A nanobody against a cold-shock protein

Our target is a cold-shock protein from Chloroflexota: MTGKYIGRVKWYNAKKGYGFIVRGAGEEIFFHKSATVGDVEEYEEGQWILYDVETTTKGPEATDVEPYTGEPLS

Our starting nanobody, numbered sequentially along its chain: QVQLQESGGGLVQPGGSLRLSCAASGSISRIEPIGWYRQAPGKQREPVAISLSGGRLAYAEPVKGRFTISRDNAQNKVYLQMNSLKPEDTAVYYCWLMEAGTGAQSWGQGTQVTVSS

Every structure and binding outcome here is a computer prediction, with nothing measured.

1. The R56H mutant should bind the target far less avidly than the incumbent, our starting design. The binder's Arg56, in CDR2, forms a salt bridge with target Glu66, despite lying near the like-charged Lys4. Histidine is shorter and mostly neutral, so it probably cannot supply that bridge, though the model finds no reliable pose to inspect.

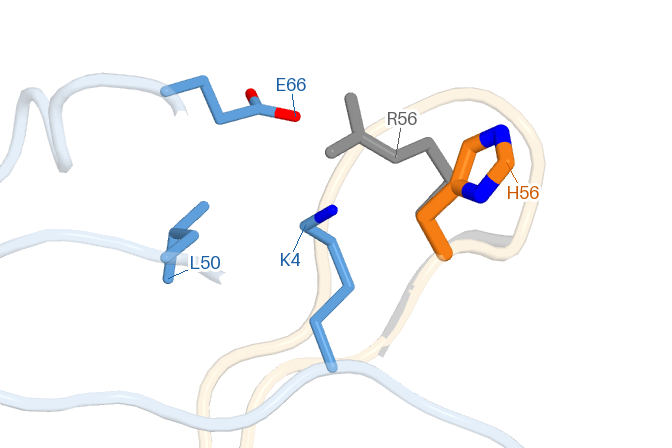
R56H laid onto the earlier pose near target Lys4, Leu50 and Glu66, with the old side chain gray, the new one orange and target residues blue. In every panel, a dashed line is a polar contact in that particular model; the text follows the consensus of the predictions, so the two can differ.

2. Note that R56L is expected to weaken the complex, plainly but less severely. Leucine removes the positive charge beside target Lys4, but also gives up the pairing with Glu66. The pose is again uncertain, so we can only infer that the attraction outweighs the repulsion.

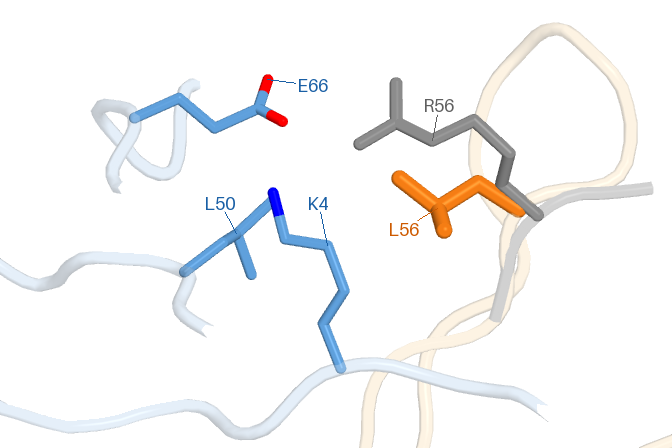
R56L with target Lys4, Leu50 and Glu66.

3. Swap in Y59R and we end up with a much weaker predicted binder. Tyr59, also in CDR2, makes backbone-to-backbone hydrogen bonds with Lys4 and Ile6 on a target strand. Arginine could in principle make those too, and with no dependable pose the contacts leave this loss unexplained.

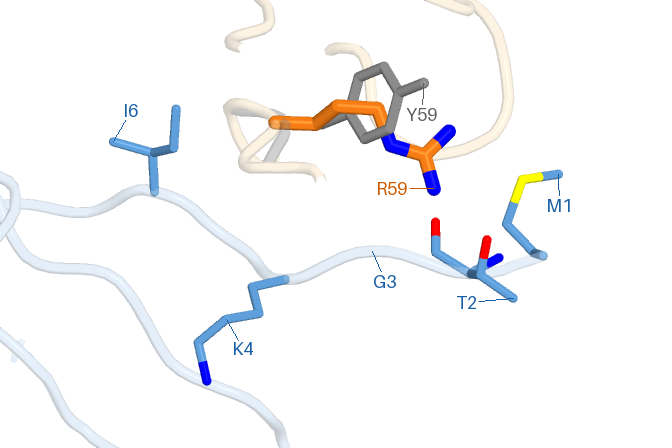
Y59R overlaid on the earlier pose, beside target Met1 through Lys4 and Ile6.

4. The predicted consequence of P33M with G54R is strengthened binding, and this mutant becomes the incumbent. In CDR1, Pro33 only grazes target Tyr68 and Gly70, whereas the longer, flexible methionine rests against Thr69. CDR2 position 54 has no lasting contact before or after, while the binder's Gln44 gains a hydrogen bond to target Arg8. The added packing may help, but we cannot divide the credit between the changes.

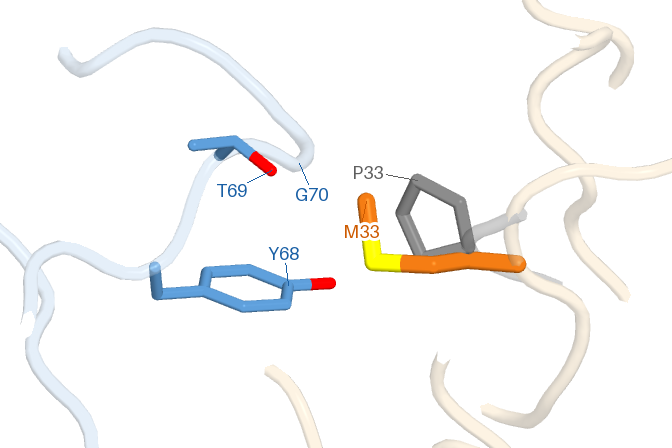
P33M with target Tyr68, Thr69 and Gly70.

5. G55M and G101L, placed together in the incumbent, shift predicted binding favorably, and we carry both forward. Neither position, in CDR2 and CDR3 respectively, holds a contact with the target before or after, so the contacts do not explain the gain. Replacing glycines may restrict the loops' flexibility, but that is conjecture.

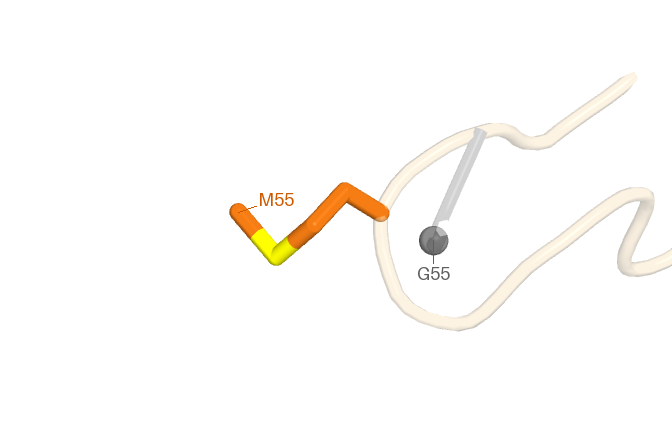
G55M, with no target residue close enough to draw.

6. The R56N variant is one to drop, as it is predicted to bind far worse. Short, neutral asparagine loses the salt bridge to target Glu66 and finds no stable partner. The binder's Ala58 also stops packing against target Lys4. Polarity alone seems a poor substitute for arginine's reach and charge.

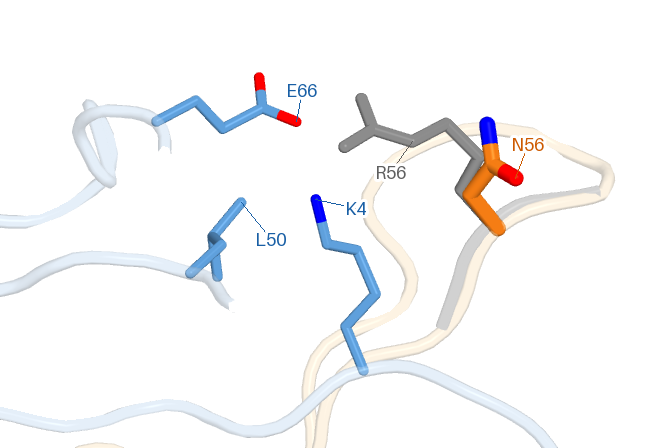
R56N beside target Lys4, Leu50 and Glu66.

7. The M33L and Q105L mutant should bind much less avidly than the incumbent. In the incumbent, Met33 lies against target Tyr68 and Thr69, and Gln105, in CDR3, hydrogen-bonds to the backbone of target Glu71. Leucine is shorter and more branched than methionine, and lacks glutamine's hydrogen-bonding amide. Either change could be responsible, and the mutant cannot be placed with confidence.

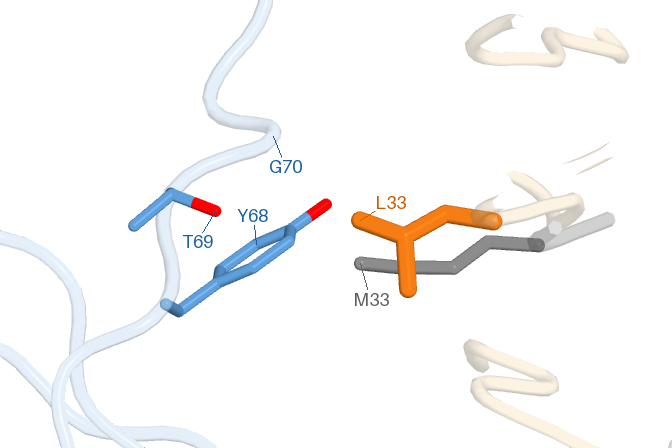
M33L beside target Tyr68, Thr69 and Gly70.

8. Pairing M33R with Q105E is expected to weaken the complex greatly. Arg33 trades packing for a hydrogen bond to target Thr69, while Glu105 loses the backbone bond to target Glu71 and puts a negative charge near that acidic residue. The binder's framework residues Tyr37 and Pro47 also lose their packing against target Tyr68. Repulsion is a plausible contributor, though neither change is tested alone.

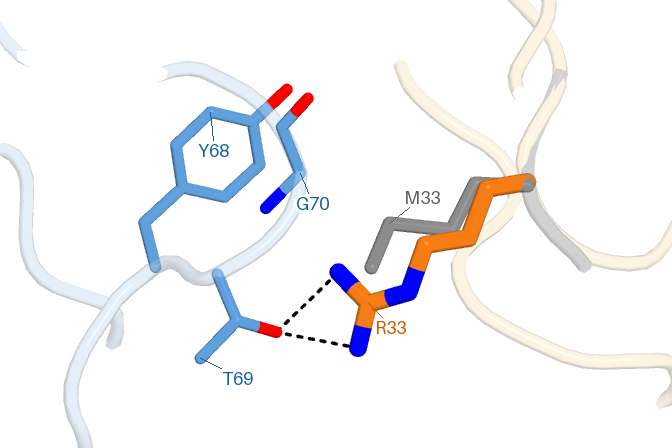
M33R with target Tyr68, Thr69 and Gly70.

9. Put in R56D and the binder ends up far weaker in the prediction. Aspartate reverses the charge, which might suit target Lys4 but would repel Glu66, arginine's partner. No trustworthy pose emerges, yet the result fits the idea that Glu66 is the more important neighbor.

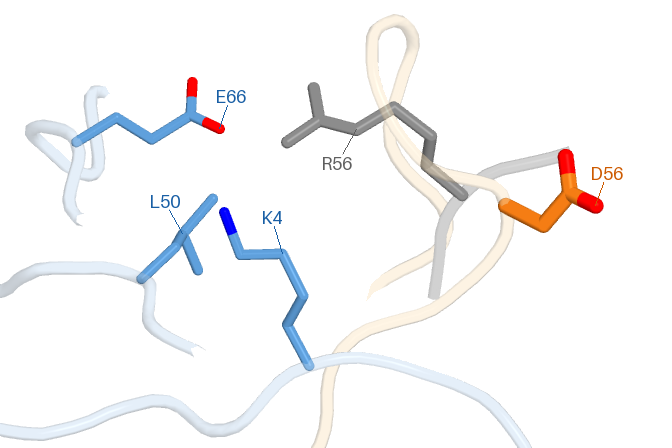
R56D near target Lys4, Leu50 and Glu66.

10. The computed consequence of R56W with Y59W is greatly weakened binding. Trp56 leans on target Thr2, while Trp59 keeps the backbone bonds and adds packing against target Gly3 and Tyr5. The binder's Leu57 also gains a backbone bond to Thr2. However, the salt bridge is gone, the binder's Ile50 and Leu52 leave target Tyr68, and its Ala58 leaves Lys4. New contacts near the target's N-terminus apparently cannot repay these losses.

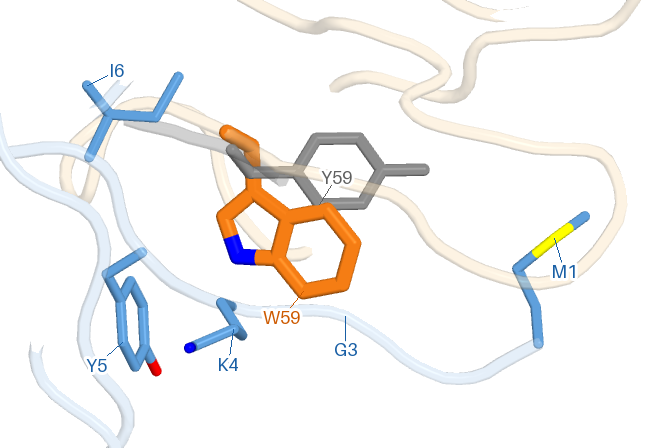
Y59W with target Met1, Gly3, Lys4, Tyr5 and Ile6.

11. L52G and A58L, introduced together, shift predicted binding sharply for the worse. In the incumbent's CDR2, Leu52 packs against target Leu50 and Tyr68, and Ala58 against Lys4 and Ile6. Glycine removes a hydrophobic side chain at one site, while leucine may crowd the other. With both changed and the pose unresolved, we cannot say which matters more.

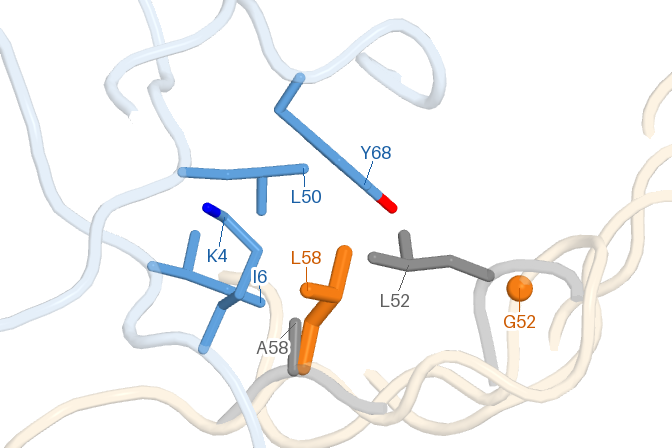
A58L and L52G laid onto the earlier pose, with target Lys4, Ile6, Leu50 and Tyr68.

12. The M98K variant is a keeper, predicted to bind better, and it becomes the incumbent. By this stage Met98, in CDR3, only brushes target Thr69, whereas lysine hydrogen-bonds to that residue's backbone. A side chain of similar length now ends in a donor suited to a backbone carbonyl. This change comes alone, so it earns the credit, and the new bond is the likely reason.

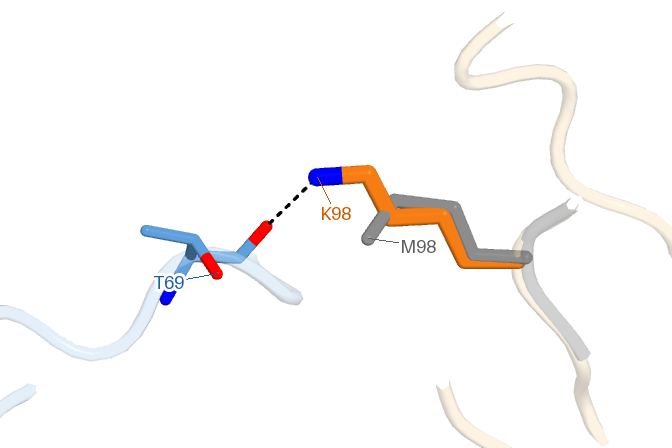
M98K with target Thr69.

13. The Y59R mutant, made now from this incumbent, should bind less avidly, though the loss is milder than before. This time we can see that Arg59 keeps both backbone bonds to target Lys4 and Ile6, and the binder's Ile50 even gains packing against Ile6. These contacts do not account for the decline. Perhaps tyrosine helps support the binder's own structure.

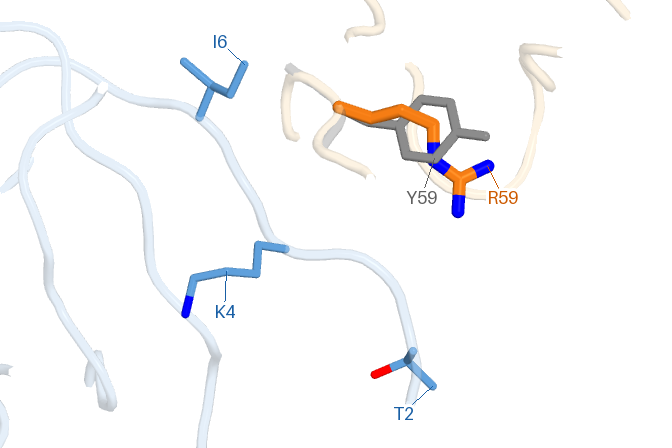
Y59R with target Thr2, Lys4 and Ile6.

14. Y59Q is expected to weaken the complex too. Glutamine preserves the backbone bonds to target Lys4 and Ile6, but the binder's framework Lys64 loses its hydrogen bond to the backbone of target Gly3. Since a charged and a neutral replacement both fall short, tyrosine's ring probably contributes something that the backbone pairing does not capture.

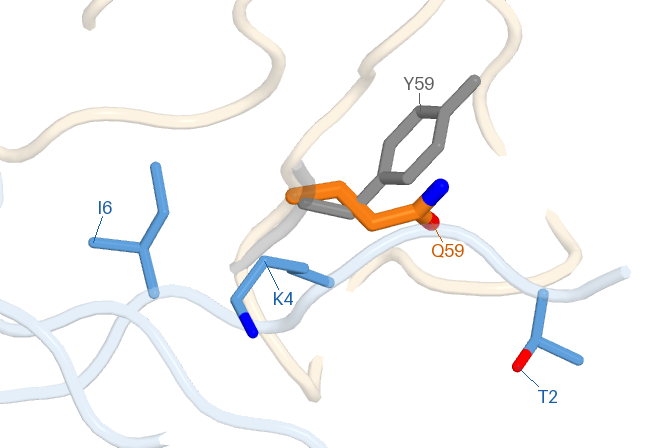
Y59Q with target Thr2, Lys4 and Ile6.

15. Swap in A58M and the modelled binder ends up much weaker. Alanine fits against target Lys4 and Ile6; methionine keeps Ile6 but exchanges Lys4 for Leu50. The binder's Glu61 gains a hydrogen bond to the backbone of target Ala25, yet its Tyr37 and Ile50 both lose their packing against target Tyr68. The extra bulk seems to push the surfaces out of their close fit.

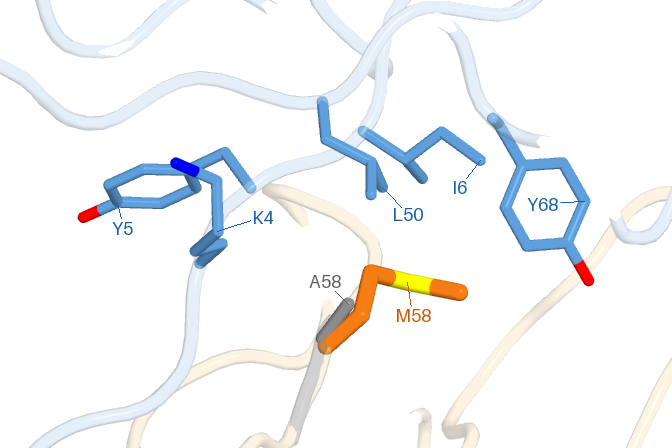
A58M among target Lys4, Tyr5, Ile6, Leu50 and Tyr68.

16. The expected consequence of L52T with R56H is severely weakened binding. Smaller, polar threonine gives up the packing against target Leu50 and Tyr68, histidine gives up the salt bridge, and neither finds a firm replacement. Farther away, the binder's Tyr37 and Trp107 come off target Pro72, and its Gln105 loses the bond to Glu71. R56H is already very costly alone in the starting design, so threonine's share is unclear.

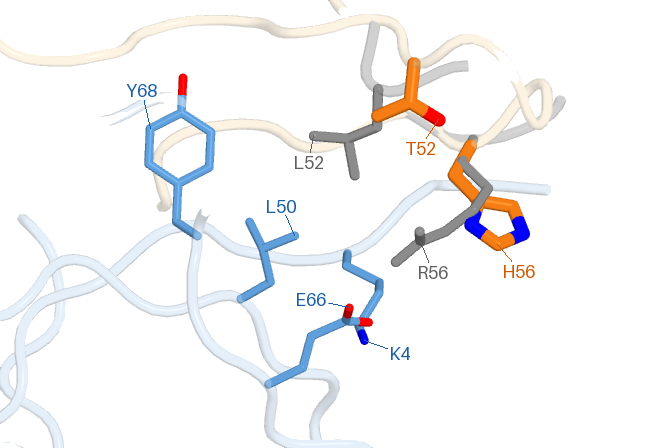
R56H and L52T with target Lys4, Leu50, Glu66 and Tyr68.

17. R56L, when placed in the present incumbent, again shifts predicted binding unfavorably. Leucine now visibly packs against target Lys4, but cannot pair with Glu66. The binder's Ile50 gains contact with target Ile6, while its Pro62 loses Gly24. Some compensation from nonpolar packing may explain why leucine costs less than histidine, asparagine or aspartate.

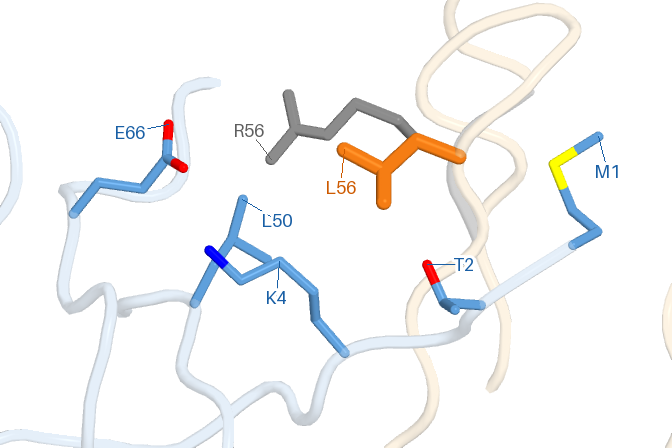
R56L with target Met1, Thr2, Lys4, Leu50 and Glu66.

18. The R56F and W96Y variant is another to drop, with far worse predicted binding. Phe56 has no persistent target contact. In CDR3, Tyr96 keeps tryptophan's packing against target Gly70 and adds both packing and a backbone hydrogen bond at Glu71. The binder's Glu32 bonds to target Thr69, and its Met33 gains Tyr68 and Gly70. Against that, its Tyr37 loses target Gly70 and Pro72, and its Leu52 loses Leu50. The missing salt bridge is a likely culprit, leaving W96Y's own effect unknown.

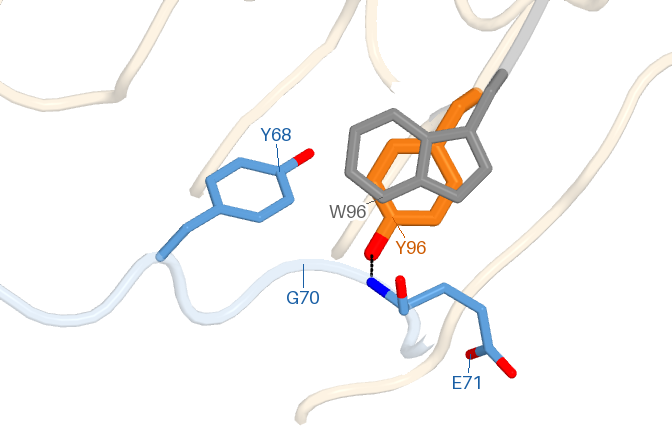
W96Y with target Tyr68, Gly70 and Glu71.

19. The A58F mutant should bind far less avidly than the incumbent. It puts a rigid aromatic ring where alanine's methyl group meets target Lys4 and Ile6. The model settles on no convincing pose, but crowding would fit the results with methionine and leucine here.

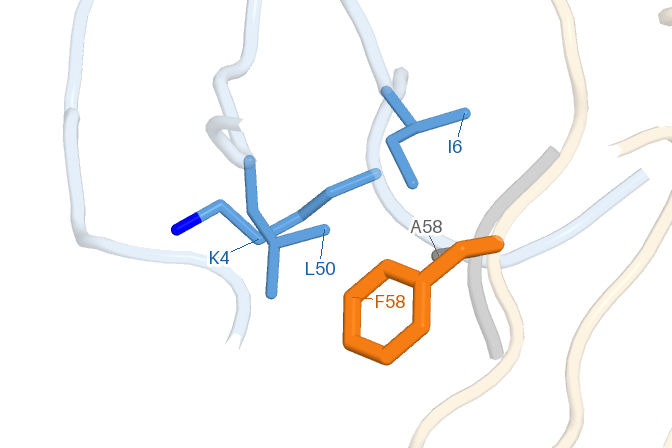
A58F with target Lys4, Ile6 and Leu50.

The best design overall is therefore mutant 12, which carries P33M, G54R, G55M, M98K and G101L. It has a confidently modelled interface and is predicted to bind far better than the start.

Its sequence is: QVQLQESGGGLVQPGGSLRLSCAASGSISRIEMIGWYRQAPGKQREPVAISLSRMRLAYAEPVKGRFTISRDNAQNKVYLQMNSLKPEDTAVYYCWLKEALTGAQSWGQGTQVTVSS

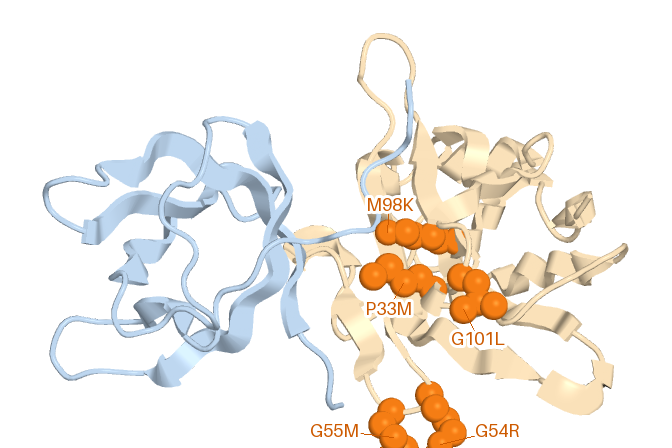
The final complex, with the target pale blue, the binder pale orange and the side chains that differ from the start as orange spheres.

So what does this target want? The predictions favor a binder whose Leu57 and Tyr59 pair backbone to backbone with the target strand at Lys4 and Ile6. Around that pairing, they favor arginine at 56 to reach target Glu66, a small alanine at 58, and tyrosine at 59.

They also favor keeping target Tyr68 covered by the binder's aromatic and hydrophobic Tyr37, Pro47, Ile50 and Leu52, since several large predicted losses come with gaps in that packing. Along the target loop that follows, the preferred design offers Met33 and Trp96 for packing, and Lys98 and Gln105 for hydrogen bonds to the backbone of Thr69 and Glu71. Of those four, only Lys98 is tested alone. Arg54, Met55 and Leu101 belong to favorable pairs of changes, but have no clear interface role.

The predictions argue against replacing Arg56, enlarging Ala58 or putting arginine or glutamine at 59. More tentatively, they discourage shrinking Leu52 or placing an acid beside target Glu71. New contacts at the edges are not expected to help when the central ones are lost along the way.